Nanobody substitutions against an antitoxin Panacea domain

The target is the antitoxin SocA-like Panacea domain-containing protein from Lactobacillaceae: MFSNDDVLKEYLIENGNQYSDSVKEKIKAYLGGRKAVLGISSEQPKFKAVQLANWFRVNNYFARQFDYNVDPITQMQVVKLLYFAYGRFLVKSKKRLFSSPILHLQYGPVVEEVHQQFRGMVVLDPDKPDKQAFEDYNLVSSDAEINDLLQKIDEDYSDYTASGLSRITHRAGSPWSMTEKGKPIKDQLIFDQFTKTEE

The starting nanobody, numbered sequentially along its chain, is: EVQLVESGGGLVQPGGSLRLSCVGSGRFNSPFAVGWYRQAPGQEPEFLARISRRGRTKYADSVKGRFTISRDLAKSTVYLQMDYLKPEDTAVYYCNAFLGGFGGNAWGQGTQVTVSS

Predicted starting complex, target first:
């Protein structure tokens, strides 16, 4: 909902009278420097993470109609594809793809909103996805930039199993490995990681 | 916005061969499948062959063994090689791409194939 910058700004508003003028200037410099270093727009994301998850669900369903080698997509695959899409979008477009936190969980980065939506499910669509999923697919597909991103993510990672994707995200120095268990992975870590791989 | 253009049709004698091409353009993204249909005057359209995003092919029984679908991803082109042509193969041949979502199915304008002795 709020960025890390927004949370820190709210904290300063609530506690600003407790700091000396010197400390306030250092905090302001940190906030300004962070925005300048990241270069990431504060623009609100166009789609919710669940809508983007629904794009992957329907894309998988369509692919399955023509290819017997494509398995029904799993929740863990979707949340990891969204993590890779998020990181790539941060670097290439300088914008956040969705607002949901991405958490350090035992088996890798997990998009919280999507994990909560599909809690208890392993295979998402053994049959046809629901009507809402198709509506979200159509809406997301109408945005050329985001549709191209999700298609490239699908091309790059669709053959990986959930465990294979987890192995990629567990590498030493990864944003996941640098985040305390159960906590949100910071955008700065994701940006820095994907800058190395995208450039 | 997605446009398909067929080519390669024409007049051929029985037993001859033709190779049809289907070129995609515009906001053409990787379709889930590309296929060929034909329609003779006064008849319903007939499915012939399809190739999926991962290269899996399917053929109608009427053309299996005589027709071969293939693709060149670099050129965004799908081919239909038609061998041992018969007068019964005379029809307008259409390319179709299944795009999903709002894009649905994209169709070309068709190319005439005439097999006559």
């Amino acid at each position: 909902m709020f960025s890390n910058d927004d949370v820190l700004k709210e904290y300063l508003i609530e506690n600003g009278n407790q700091y000396s003028d010197s400390v306030k200037e250092k905090i302001k410099a940190y906030l300004g420097g962070r925005k300048a270093v990241l270069g990431i727009s504060s623009e609100q994301p166009k789609f919710k993470a669940v809508q983007l998850a629904n794009w992957f669900r329907v894309n998988n369903y369509f692919a399955r109609q023509f290819d017997y080698n494509v398995d029904p997509i799993t929740q863990m695959q979707v949340v990891k594809l969204l993590y890779f899409a998020y990181g790539r979008f941060l670097v290439k477009s300088k914008k956040r793809l969705f607002s949901s936190p991405i958490l350090h969980l035992q088996y890798g980065p997990v998009v919280e909103e999507v994990h909560q939506q599909f809690r208890g499910m392993v295979v998402l669509d053994p049959d046809k996805p629901d009507k809402q999923a198709f509506e979200d697919y159509n809406l997301v597909s109408s945005d050329a930039e985001i549709n191209d991103l999700l298609q490239k993510i699908d091309e790059d990672y669709s053959d990986y199993t959930a465990s294979g994707l987890s192995r990629i995200t567990h590498r030493a120095g990864s944003p996941w490995s640098m985040t305390e268990k159960g906590k949100p992975i910071k955008d700065q870590l994701i940006f820095d990681q994907f800058t190395k791989t995208e450039e | 916005e997605v446009q398909l253009v067929e080519s390669g049709g024409g007049l051929v004698q029985p037993g001859g061969s033709l190779r049809l091409s289907c070129v995609g353009s515009g906001r053409f993204n990787s379709p889930f499948a590309v296929g060929w249909y034909r329609q003779a005057p006064g008849q319903e359209p007939e499915f012939l062959a399809r190739i999926s995003r991962r290269g899996r092919t399917k053929y109608a029984d009427s053309v299996k063994g005589r027709f071969t679908i293939s693709r060149d991803l670099a050129k965004s082109t799908v081919y239909l090689q038609m061998d041992y042509l018969k007068p019964e193969d005379t029809a307008v041949y259409y390319c179709n791409a299944f795009l999903g979502g709002f894009g649905g199915n994209a169709w070309g304008q068709g190319t005439q194939v005439t097999v006559s002795s």

All structures and effects on binding here are computed estimates that have not been tested experimentally.

1. In the model, R56K with G101L makes the binder much less sticky than the starting design. In CDR2, Arg56 lies against the target's Asp67 and Tyr68, whereas lysine keeps only Tyr68, adding a hydrogen bond to it. In CDR3, Leu101 merely grazes the target, and the neighboring Phe102 loses its backbone hydrogen bond to target Asn138, perhaps because leucine restricts a turn that glycine allows.

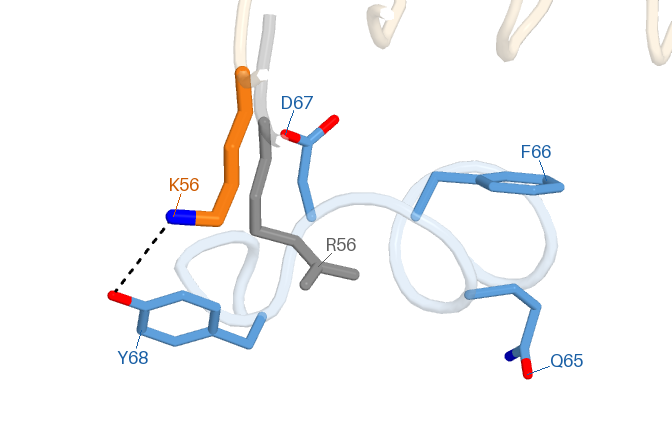
R56K beside target Phe66, Asp67 and Tyr68, with the old side chain in gray, the new one in orange and target residues in blue. The close-ups each come from a single predicted structure, whose polar contacts are dashed; only those that persist from model to model count as bonds in the text.

2. The R53T and G100D pair is predicted to hurt binding badly. Arg53 in CDR2 forms a salt bridge with the target's Asp154, which a short, neutral threonine cannot reproduce, and Asp100 adds a charge where CDR3 skims target Phe62 and Tyr137. The variant has no reliable placement, and either substitution could be responsible.

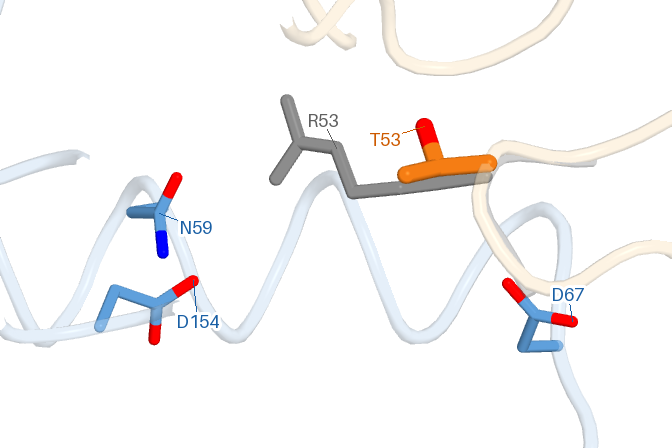
R53T overlaid on the earlier pose, with target Asn59, Asp67 and Asp154.

3. In silico, N29R with F102Y should leave affinity about where it is. In CDR1, Asn29 rests on the target's Gln151, while arginine only brushes Ser141, Asn147 and Gln151. Tyr102 keeps the same backbone hydrogen bond and packing with target Asn138, so its hydroxyl appears to add little. The starting design remains the running best.

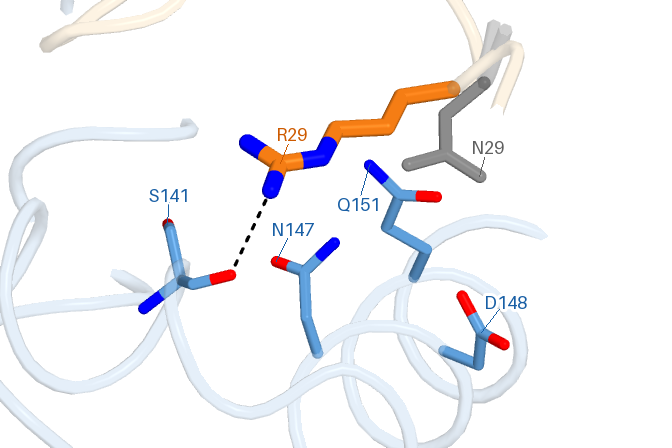
N29R with target Ser141, Asn147, Asp148 and Gln151.

4. N29T with R50F sharply impairs predicted binding. The binder's Asn29 and Arg50 originally sit against target Gln151 and Phe66, respectively. Another ring might seem a natural partner for Phe66, but it lacks arginine's reach, flexibility and charge. With no dependable model of this complex, the cause stays open.

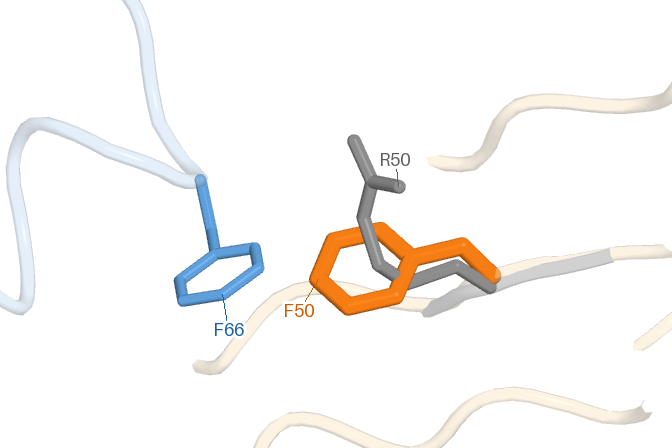
R50F overlaid on the earlier pose, beside target Phe66.

5. Bearing R27A and G101L, the binder is expected to bind much less strongly. Arg27 in CDR1 only grazes the target's Ala144, and alanine loses that contact. Leu101 stays at the fringe of target Tyr137 and Asn138. These small differences do not explain the drop, although G101L also appears in step 1, which casts suspicion on it.

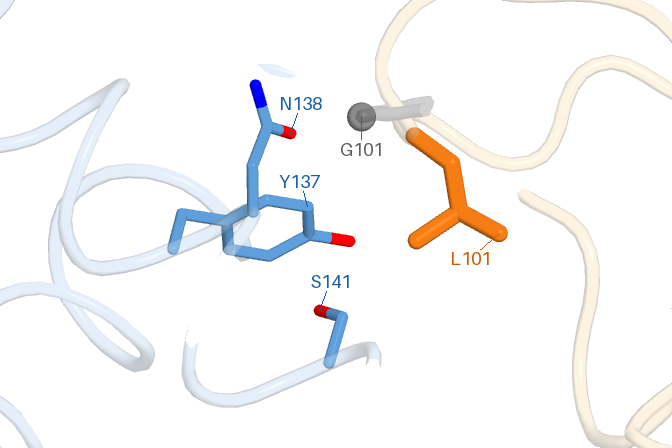
G101L with target Tyr137, Asn138 and Ser141.

6. As modeled, F32W with S52G leaves the binder far less sticky. Phe32 in CDR1 nestles against the target's Asn59, Phe62, Ala63 and Phe66, a helical patch that may not accommodate an indole. Ser52 in CDR2 touches target Phe66 and hydrogen-bonds to Asp67, and glycine removes its side chain. The variant cannot be placed with confidence.

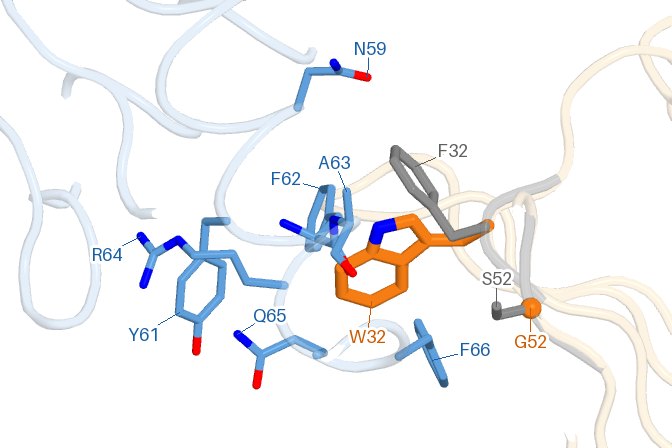
F32W and S52G overlaid on the earlier pose, with target Asn59, Phe62, Ala63 and Phe66.

7. The G100K and F102H pair is computed to hurt binding severely. Lysine puts a long, charged side chain where Gly100 passes the target's Phe62 and Tyr137, and histidine replaces the ring lying on target Asn138. No trustworthy pose emerges. Taken with step 2, this suggests that binder position 100 may dislike a charged side chain.

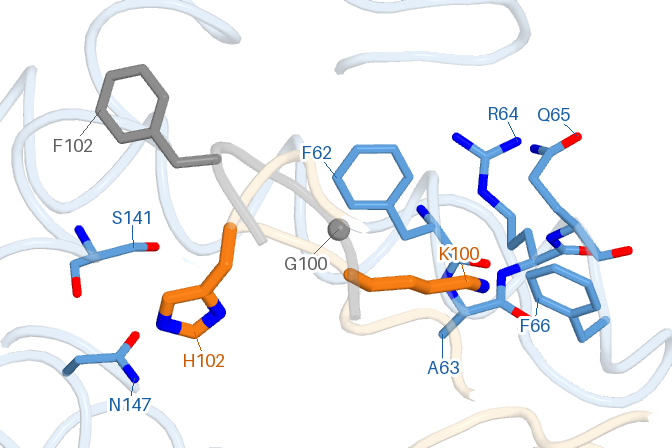
G100K and F102H overlaid on the earlier pose, with target Phe62, Phe66, Ser141 and Asn147.

8. In silico, S30R with F32Y should raise affinity. Ser30 hardly reaches the target's Glu155, but arginine lies against it, forms a salt bridge with Asp154 and hydrogen-bonds to the Gln151 backbone. Tyr32 preserves the phenylalanine's packing and adds hydrogen bonds to target Asn59 and Tyr137. Each looks well matched, a cation for an acidic helix and a hydroxyl for the polar rim of an aromatic patch, though their contributions cannot be separated. Both carry forward in the new running best.

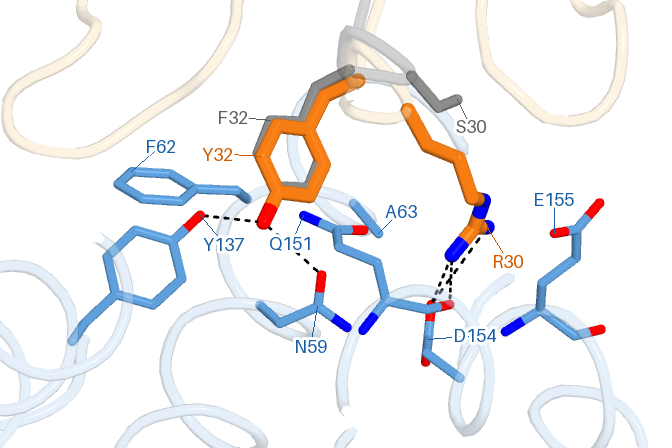
F32Y and S30R with target Asn59, Phe62, Tyr137, Gln151, Asp154 and Glu155.

9. R56N with F102N improves predicted binding. Arg56 now only leans on the target's Tyr68; asparagine keeps that contact and hydrogen-bonds to Asp67 and Asn69. The binder's nearby Arg54 also gains a backbone hydrogen bond to target Asp67 and contact with Asn69. Asn102 retains the old interactions with target Asn138 and adds a side-chain hydrogen bond. Compact amides, which both donate and accept, seem to suit these polar edges, and the pair joins the running best.

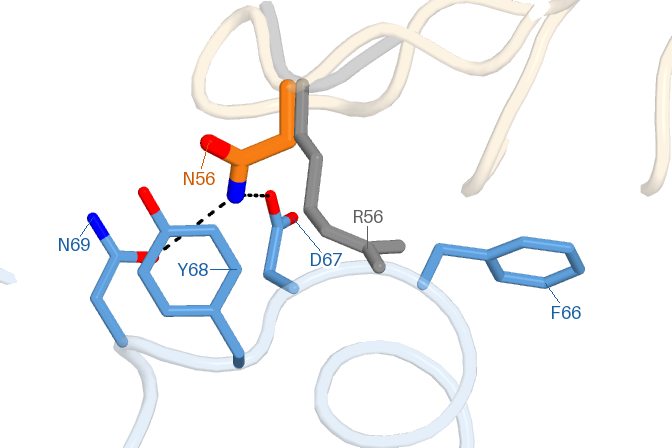
R56N with target Phe66, Asp67, Tyr68 and Asn69.

10. With Y32D and R53A, the binder is predicted to bind far less strongly than the running best. Aspartate replaces the ring against the target's Phe62 and Phe66 with a small, charged group. Alanine gives up Arg53's salt bridge to target Asp154, along with the hydrogen bonds it makes here to Asn59 and Gln151. The model finds no convincing arrangement, plausibly because adjacent anchors go together.

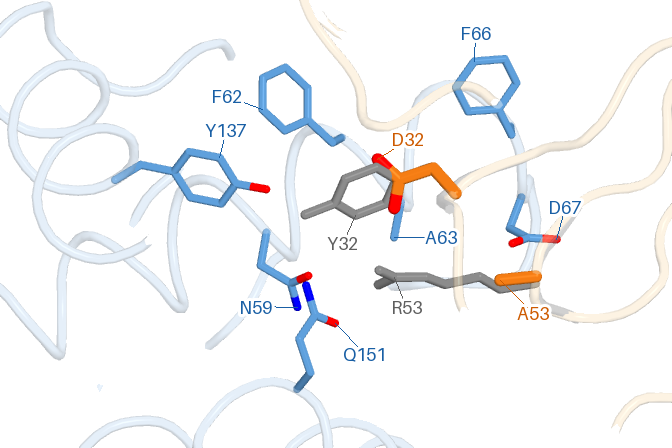
Y32D and R53A overlaid on the earlier pose, with target Asn59, Phe62, Phe66, Tyr137 and Gln151.

11. In the model, Y32H with S52Q renders the binder much less sticky. Histidine is smaller and more polar than Tyr32 and probably cannot match its reach to target Asn59 and Tyr137. Glutamine needs more room than Ser52 beside target Phe66 and Asp67. The pose is uncertain, so both explanations are tentative.

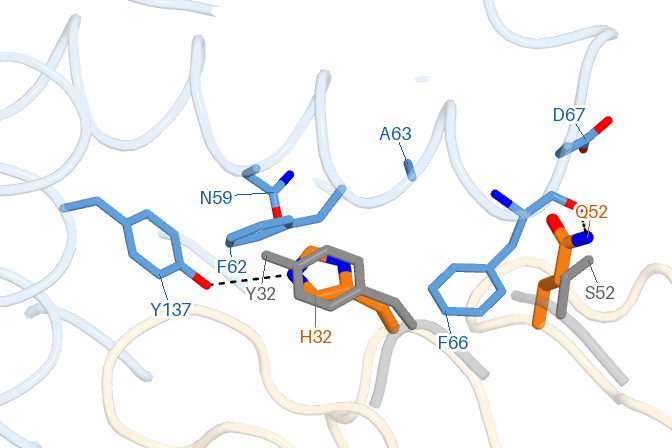
Y32H and S52Q with target Asn59, Phe62, Phe66, Asp67 and Tyr137.

12. The Y32F and R53P pair is expected to hurt binding greatly, and again no credible pose results. Phe32 lacks the hydroxyl that bonds to target Asn59 and Tyr137, but the starting design docks with that same residue. Proline is therefore the likelier culprit, since it removes the salt bridge to target Asp154 and constrains the CDR2 backbone.

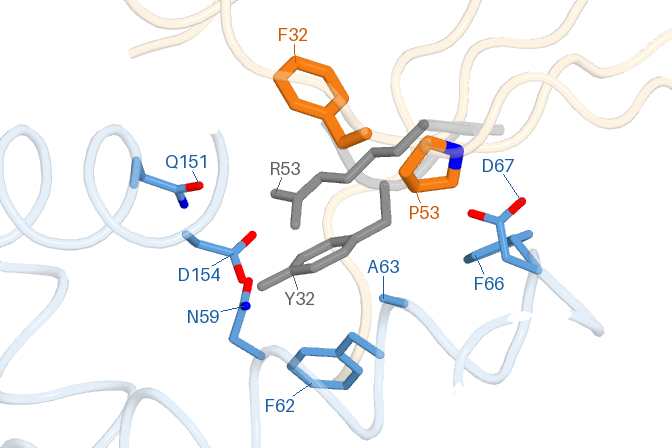
Y32F and R53P overlaid on the earlier pose, with target Asn59, Phe62, Phe66, Gln151 and Asp154.

13. In silico, N29R with G103W should increase affinity. Gly103 in CDR3 has no lasting contact, whereas tryptophan spreads over the target's Asn138, Ser141 and Ser142. Asn29 by now only skims target Asn147 and Asp148, and arginine reaches the Ser141 backbone with a hydrogen bond. The binder's Arg30 trades its bond to the target's Gln151 backbone for a salt bridge with Glu155. The added surface may drive the gain, but N29R behaves differently here than in step 3, so neither gets sole credit. Both enter the running best.

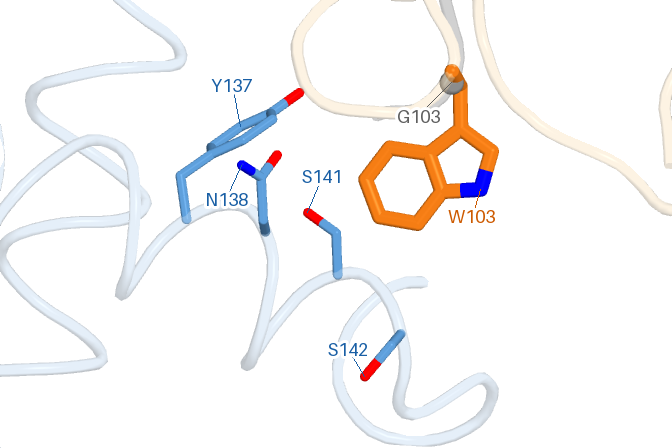
G103W with target Tyr137, Asn138, Ser141 and Ser142.

14. R29K with Y32N greatly weakens predicted binding. Lys29 lets go of the target's Ser141 backbone, which the binder's Arg27 takes up instead. Asn32 only grazes the patch that tyrosine covers and loses the hydrogen bonds to target Asn59 and Tyr137. The binder's Arg30 shifts from target Asp154 to Asp148, and CDR2 loses packing against target Tyr68 and Asn69. The ring at position 32 may thus help hold the surrounding loops in register.

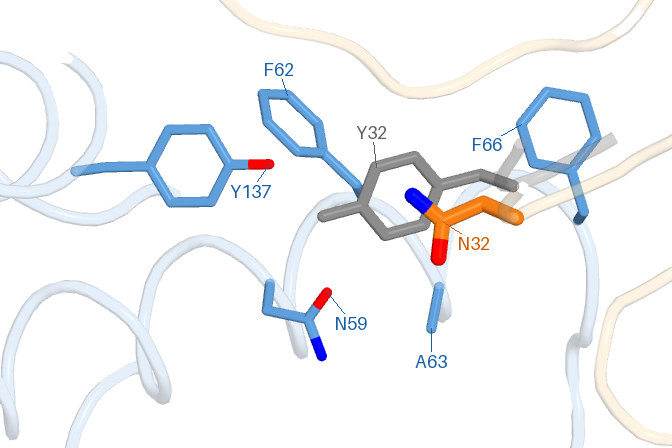
Y32N with target Asn59, Phe62, Ala63, Phe66 and Tyr137.

15. Carrying S52R and F98L, the binder is computed to bind much less strongly. Arginine is far bulkier than the serine tucked against the target's Phe66 and Asp67, so crowding could outweigh any attraction to the aspartate. Leucine removes the CDR3 ring that meets target Phe62 and Phe66. The variant's position on the target is unresolved.

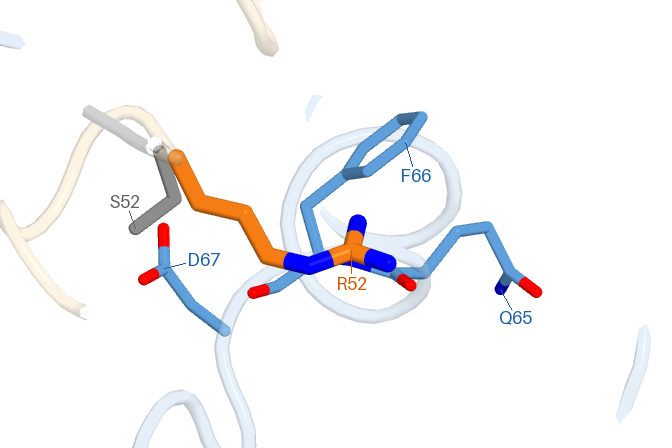
S52R overlaid on the earlier pose, with target Gln65, Phe66 and Asp67.

16. As modeled, L99R with G100P makes the binder far less sticky. Leu99 lightly touches the target's Tyr137, and arginine finds no stable partner. Pro100 does settle against target Phe62, but the binder's Phe98 loses that same contact, while Arg29 and Arg30 lose their bonds to target Ser141 and Glu155, respectively. A stiffer CDR3 may be buying a local contact at the expense of the wider fit.

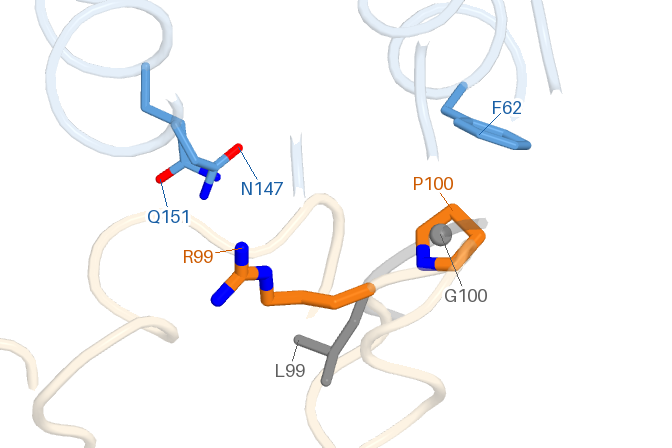
G100P and L99R with target Phe62, Asn147 and Gln151.

17. The R54F and F98L pair is predicted to hurt binding heavily. Phe54 still lies against the target's Asp67 and Val70, but forfeits arginine's salt bridge to Asp159 and its contacts with Asn69. Leu98 keeps target Phe66 but no longer reaches Phe62. The binder's Asn56 and Trp103 also lose packing on target Tyr68 and Asn138, respectively. Greasy side chains alone seem unable to replace the charge and the ring.

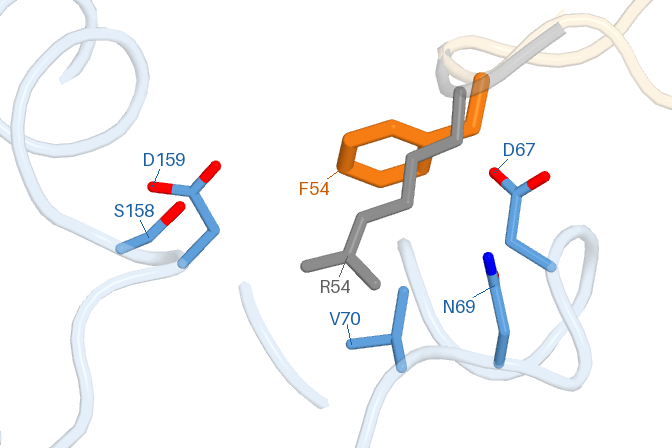
R54F with target Asp67, Asn69, Val70, Ser158 and Asp159.

The best design overall comes from step 13 and carries N29R, S30R, F32Y, R56N, F102N and G103W. It has a confidently modeled interface and is predicted to bind far better than the start.

Its sequence is: EVQLVESGGGLVQPGGSLRLSCVGSGRFRRPYAVGWYRQAPGQEPEFLARISRRGNTKYADSVKGRFTISRDLAKSTVYLQMDYLKPEDTAVYYCNAFLGGNWGNAWGQGTQVTVSS

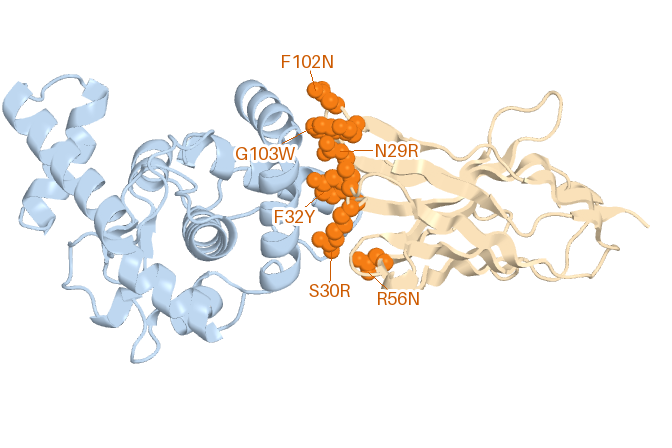
The final complex, with the target in pale blue, the binder in pale orange and side chains that differ from the start as orange spheres.

The predictions favor a binder that covers the target's Phe62 and Phe66 with aromatic side chains: phenylalanine at 98 and tyrosine at 32, whose hydroxyl also reaches target Asn59 and Tyr137. The binder's Ala33, Arg50 and Ser52 complete the packing around Phe66. Beside this core, the target's acidic Asp154, Glu155 and Asp159 call for arginines at binder positions 30, 53 and 54.

At the edges, the models favor asparagine at binder position 56 for the target's Asp67 to Asn69 loop, and at 102 for Asn138. They also favor a broad tryptophan at 103 over target Asn138, Ser141 and Ser142, with Arg29 bonding to the Ser141 backbone.

They argue against shrinking the rings at binder positions 32 and 98, removing the arginines at 50, 53 or 54, resizing Ser52, or replacing Gly100 and Gly101. Because the substitutions all come in pairs, these preferences are inferences, best supported where different pairings point the same way.